# Designing a minibinder against a HigA antidote protein

The target is a HigA-family addiction module antidote protein from unclassified Xanthomonadales.

Target sequence: MATINKQRPPVHPGDILAEEFLLPMHMSQYRLAKECQMSPRHVNELVKRLRAVTAPTALALGKFFGVDPQWWMNLQSHYELELARRSTVVAKKVARVKPFANAA

Starting binder: SLLARFGYELLGRFPYVEREGVVFLILPSGYILVMVNPDDSEPSFSQQVIMIIRLDPDYDPEQVEAAIDEFLADPENRRAVEEERRRYRRR

Co-folded model of the target and the binder:
């Protein structure tokens, strides 16, 4: 049965790091870790979607790759919102929230 | 090439298209970052990402154009873009 996967995982900043920076530049995770003052484990966890990009990481990646650190933070925030939107637990909590104009 | 079709690069790295206050930053592996340009300034990496579209890695420029057209044709997407732009117009 041919299945089109419409439920791909949300895009993580680590996906962008690996596919758009490391792979085309032939840069190892070890070299990136060294250049950005991060442990190799830290970089591996980013690429595996196991670690969030925090502001210190965004600053390091932004400086090293020559992009505004805000870009990395924007990718992270987009990922977190997408993940939260797919959570039934979060959806149930948000369903109980009333917009300010209608709050009692 | 994407540059030949679209003609612009952000920071000399990624081609982009700007239409109707939206910047579509095209990453070579097939991600399109949909970013809002809220004040018609020069596109920048700091602009808010509101959607990421994933094309298969063997995409062609016409598929990029089709994805852009599909995004802009959706009324919900247009409302999201206008909401983001309105915030900046009130400062």
């Amino acid at each position: 049965m041919a299945t089109i996967n419409k439920q791909r995982p949300p895009v993580h900043p680590g996906d962008i790091l690996a596919e758009e920076f490391l792979l085309p530049m032939h840069m190892s995770q070890y070299r990136l870790a060294k250049e950005c003052q991060m442990s190799p484990r830290h970089v591996n966890e980013l690429v595996k979607r196991l670690r969030a990009v925090t502001a210190p990481t965004a600053l390091a990646l932004g400086k090293f790759f020559g992009v505004d650190p805000q870009w990395w933070m924007n990718l992270q925030s987009h990922y977190e919102l997408e993940l939260a939107r797919r959570s039934t637990v979060v959806a149930k909590k948000v369903a109980r929230v009333k917009p300010f104009a209608n709050a009692a | 090439s994407l540059l030949a079709r679209f003609g612009y690069e952000l920071l000399g790295r990624f081609p982009y298209v700007e239409r109707e206050g939206v910047v579509f930053l095209i990453l070579p592996s097939g991600y399109i970052l949909v970013m809002v340009n809220p004040d018609d300034s020069e596109p920048s990496f700091s602009q808010q990402v509101i959607m990421i579209i994933r094309l298969d890695p063997d995409y062609d420029p016409e598929q990029v154009e089709a994805a852009i057209d599909e995004f802009l044709a959706d009324p919900e997407n247009r409302r999201a873009v206008e909401e983001e732009r309105r915030r900046y117009r009130r400062r």

Every structure and binding effect described here is computed, not measured.

## The binder's strands

The first round makes two mutations, L to M at position 27 and I to T at position 52. The variant is predicted to be a weaker binder than the starting design. M27 keeps leucine's contacts with target I16 and E20 and adds W71, while T52 keeps target V11 but loses H78. The pair alone cannot tell us which mutation is responsible.

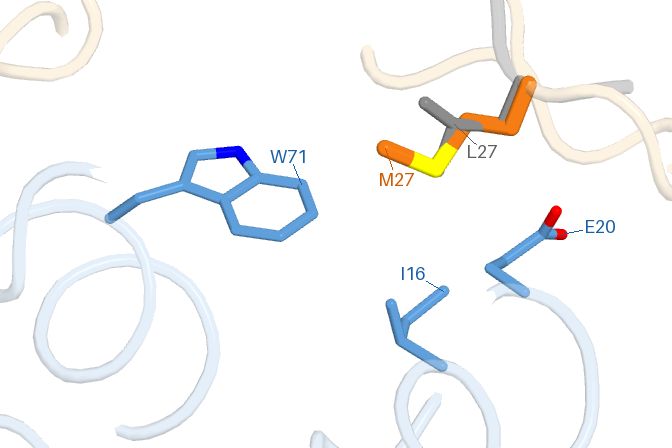
L to M at position 27 beside target I16, E20 and W71, with the old side chain gray, the new one orange and target residues blue. Throughout, dashed lines are the polar contacts of just the one model drawn; some don't hold up in repeat predictions, and the text doesn't count them.

Round two tries I to T at position 52 alone. In the model, the binder plausibly binds worse. Isoleucine spans target V11 and H78, but the smaller, more polar threonine reaches only V11, suggesting that this strand position needs hydrophobic bulk. This mutation could account for the previous loss, leaving methionine's effect unresolved.

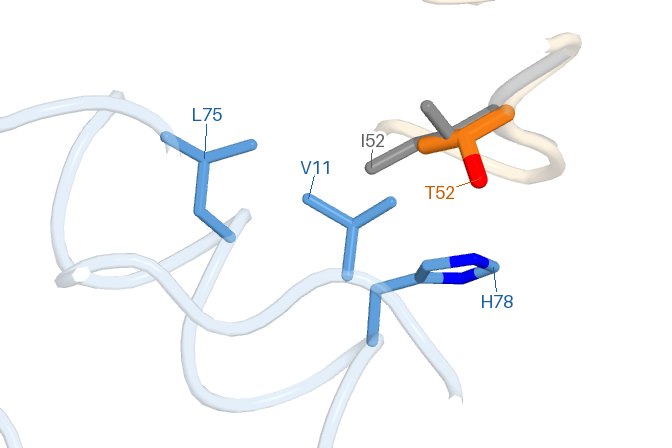
I to T at position 52, with target V11, L75 and H78.

After R to K at position 54, predicted binding is tentatively unchanged. Arginine forms a salt bridge with target E19 but also sits near the positive R8. Lysine hardly reaches either, so losing an attraction and a repulsion may roughly cancel.

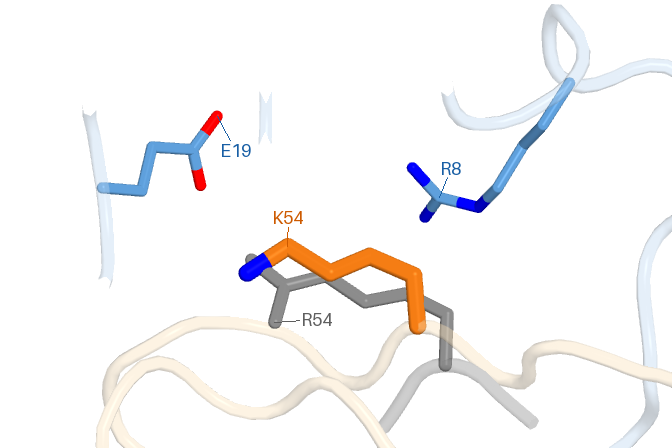
R to K at position 54, with target R8 and E19.

With I to L at position 50, recognition of the target is expected to continue unaltered. Both side chains only graze target H78. A few contacts appear elsewhere, including binder F14 against target W71, without a clear benefit.

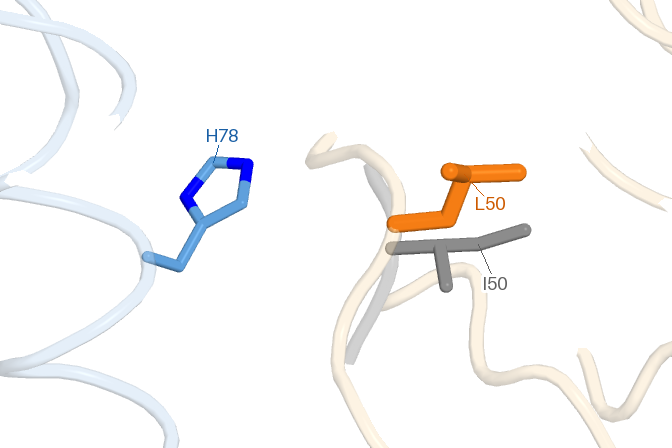
I to L at position 50, with target H78.

Once L to Q at position 25 is introduced, the design becomes a tighter binder in the prediction, and takes over as the incumbent. Leucine rests against target W71, whereas glutamine hydrogen-bonds to it. Tryptophan is mostly hydrophobic, but its ring NH can donate a hydrogen bond, which may explain why an amide suits this strand position. Nearby contacts also shift, with binder F14 gaining W71 and binder F45 trading V67 for D68.

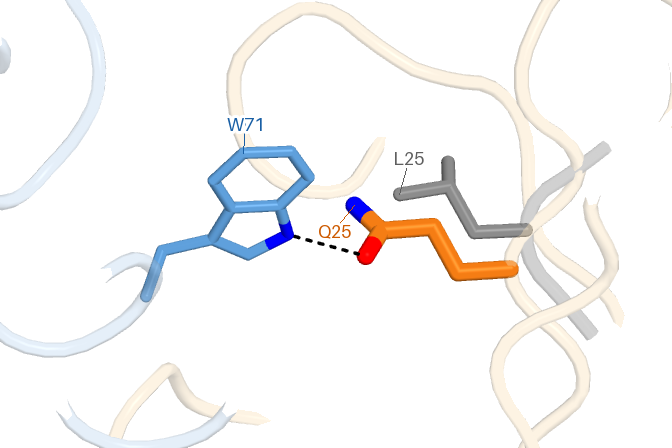
L to Q at position 25, with target W71.

For L to K at position 27, the computed verdict is much weaker binding. In the incumbent, L27 nestles against target I16, E20 and W71. Lysine might seem a good partner for E20, but the variant yields no reliable bound structure. Placing a charge against I16 and W71 is a likely cost, though there are no new contacts to inspect.

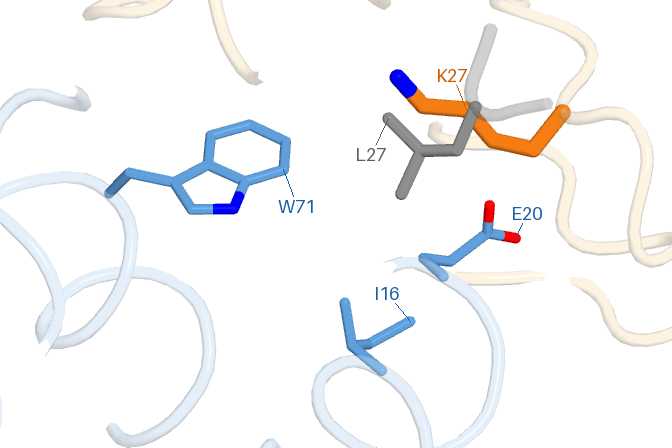
L to K at position 27, with target I16, E20 and W71.

## A helix and the loop facing target N74

Changing E to G at position 76 gives a binder predicted to be as effective as the incumbent. This helix glutamate only brushes target A2, and glycine makes no lasting contact, so the position seems peripheral.

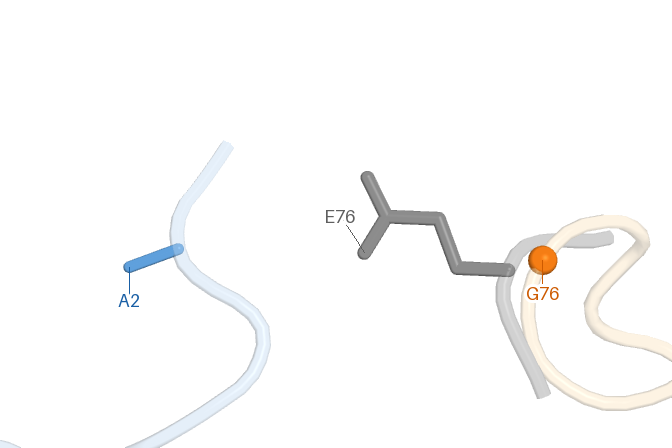
E to G at position 76, with target A2.

With F to Q at position 45 in place, the modelled binder plausibly binds better, and the mutation is kept. The loop phenylalanine lies against target D68, Q70 and W71, with a backbone hydrogen bond to N74. Glutamine retains the D68 and W71 contacts and hydrogen-bonds to the backbone of D68, while binder S46 picks up Q70 and N74. An amide may fit this partly polar patch better than an aromatic ring.

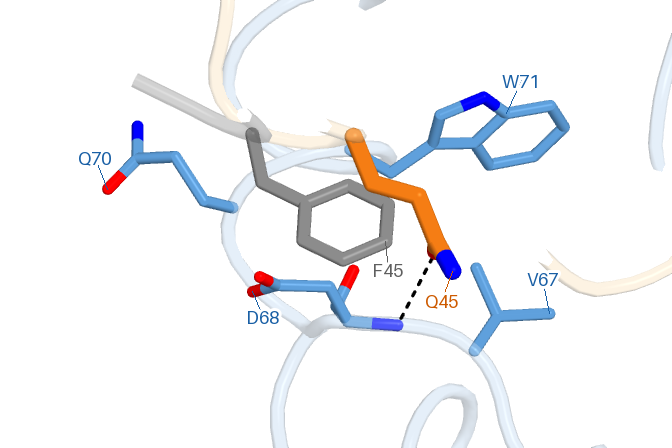
F to Q at position 45, with target V67, D68, Q70 and W71.

Computed binding after Q to E at position 48 appears unchanged. The loop glutamine skims target N74 and S77, and glutamate skims only N74, so the added charge probably has little to interact with.

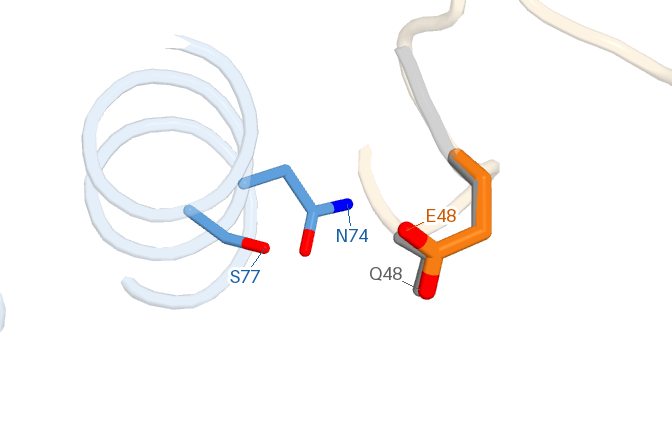
Q to E at position 48, with target N74 and S77.

## Around target H78 and W71

The next round revisits I to L at position 50 on the updated incumbent. Recognition is again expected to stay about the same. Where isoleucine has only glancing contact with target H78, leucine now makes a backbone hydrogen bond to it, but a new bond on paper need not bring a gain.

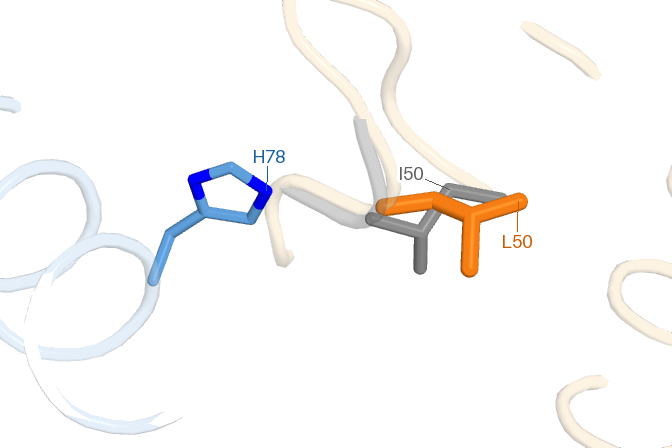
I to L at position 50, with target H78.

Once Q to L at position 48 and V to I at position 49 go in together, the design is predicted to bind more tightly and becomes the incumbent. L48 stays at the fringe of target N74. V49 contacts target H78 and makes a backbone hydrogen bond to it; I49 gives up that bond but spreads across N74, L75 and H78. The broader packing is a plausible explanation, although neither mutation is tested alone.

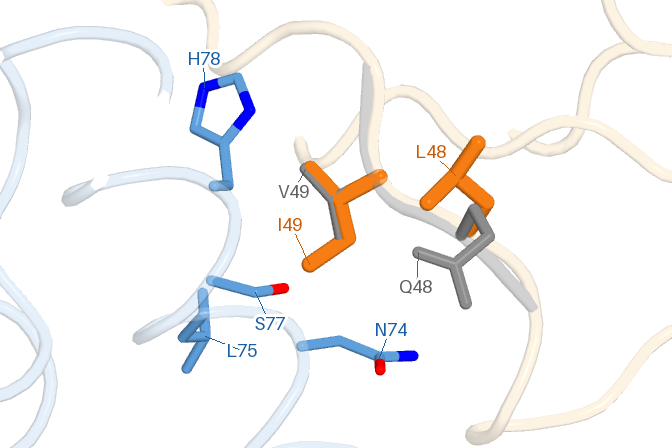
V to I at position 49 and Q to L at position 48, with target N74, L75, S77 and H78.

For F to I at position 14, the prediction is weakened binding. From its strand, phenylalanine reaches both target F21 and W71. Isoleucine loses F21 and scarcely meets W71, and neighboring binder R13 loses target V67. This aromatic patch seems to need the reach of a broad ring.

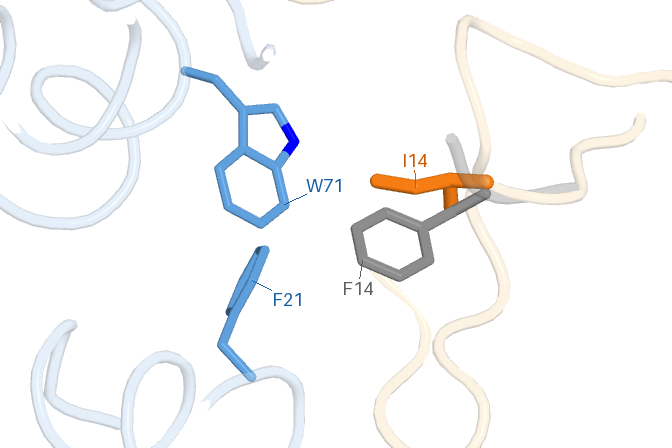
F to I at position 14, with target F21 and W71.

Changing L to I at position 33 gives an equally effective binder, by prediction. Leucine sits against target W71 and L75 from a strand, and isoleucine touches both only lightly. The contacts do not explain why this loosening is tolerated.

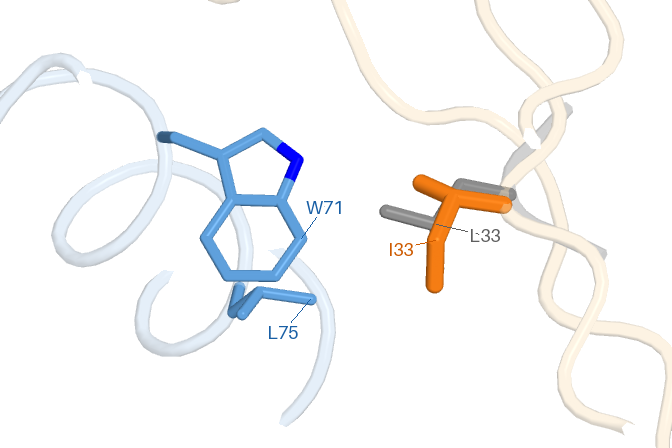
L to I at position 33, with target W71 and L75.

With I to P at position 49, the binder plausibly binds far worse in the model. Proline keeps target N74 and H78 but loses L75, and binder S46 slips off target Q70. The original valine also lacked the L75 contact, so proline's rigid backbone may be an additional problem for this loop.

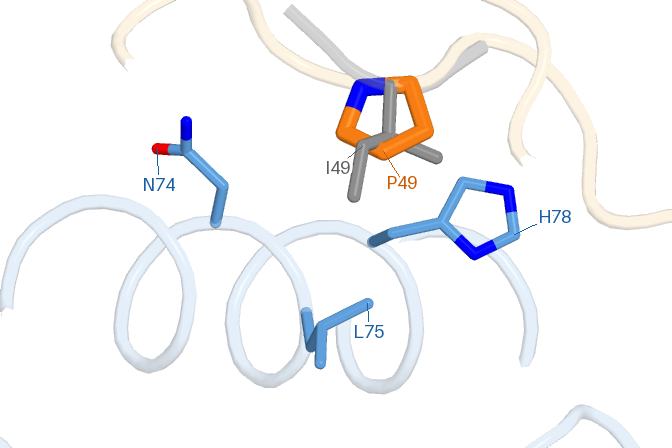
I to P at position 49, with target N74, L75 and H78.

## The first helix and the loop-to-strand junction

After A to E at position 4, predicted binding is tentatively unchanged. Neither residue makes sustained contact with the target from the binder's first helix, which probably explains the indifference.

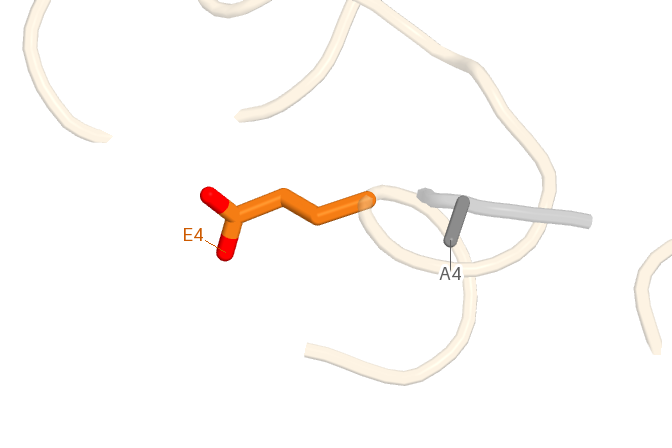
A to E at position 4, with the old binder laid onto the new pose and no target residue close enough to draw.

Should I to P at position 49 be combined with M to G at position 51, recognition is expected to deteriorate sharply. P49 now holds only target N74, losing L75 and H78, while strand position 51 just grazes H78 as either methionine or glycine. Proline alone is already heavily penalized, so glycine's share is unclear.

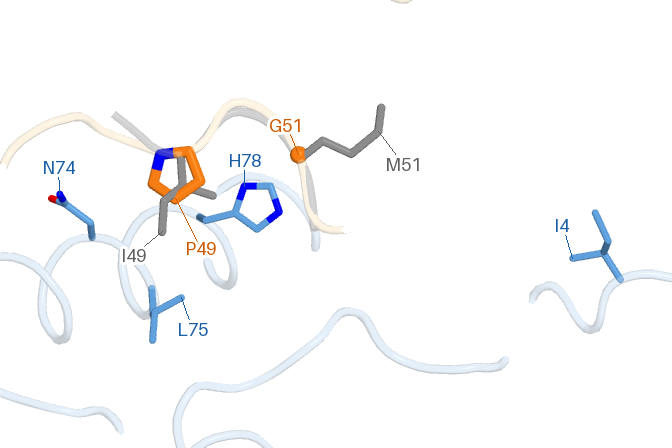
I to P at position 49 and M to G at position 51, with target I4, N74, L75 and H78.

## What this target wants

The best design carries four mutations: L to Q at position 25, F to Q at position 45, Q to L at position 48 and V to I at position 49. It has a confidently modelled interface and is predicted to bind far better than the starting design.

Final binder: SLLARFGYELLGRFPYVEREGVVFQILPSGYILVMVNPDDSEPSQSQLIIMIIRLDPDYDPEQVEAAIDEFLADPENRRAVEEERRRYRRR

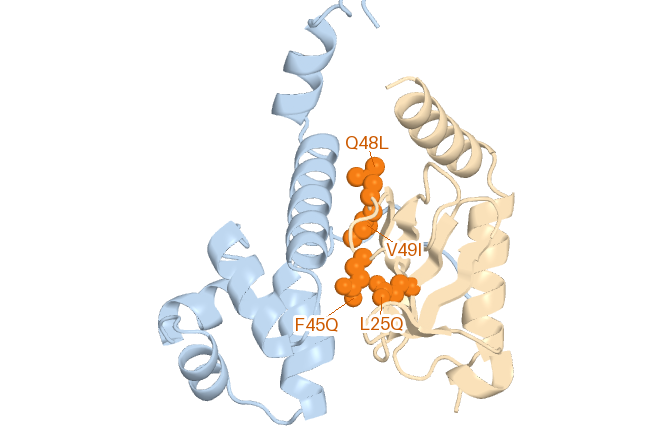
The final complex, with the target pale blue, the binder pale orange and side chains that differ from the start as orange spheres.

The predictions favor hydrophobic side chains at four binder positions: an aromatic ring at 14 against target F21 and W71, leucine at 27 against I16 and W71, isoleucine at 49 along N74, L75 and H78, and isoleucine at 52 spanning V11 and H78. Support for I49 over valine comes only together with L48.

They also favor glutamine at binder positions 25 and 45, hydrogen-bonding to target W71 and the D68 backbone respectively. Binder R13, S29, Y31, S46 and Q47 supply further modelled hydrogen bonds, though none is tested by mutation.

Binder positions 4, 33, 48, 50, 54 and 76 tolerate the single swaps tried. The predictions argue against isoleucine at 14, threonine at 52 and, most strongly, lysine at 27 or proline at 49.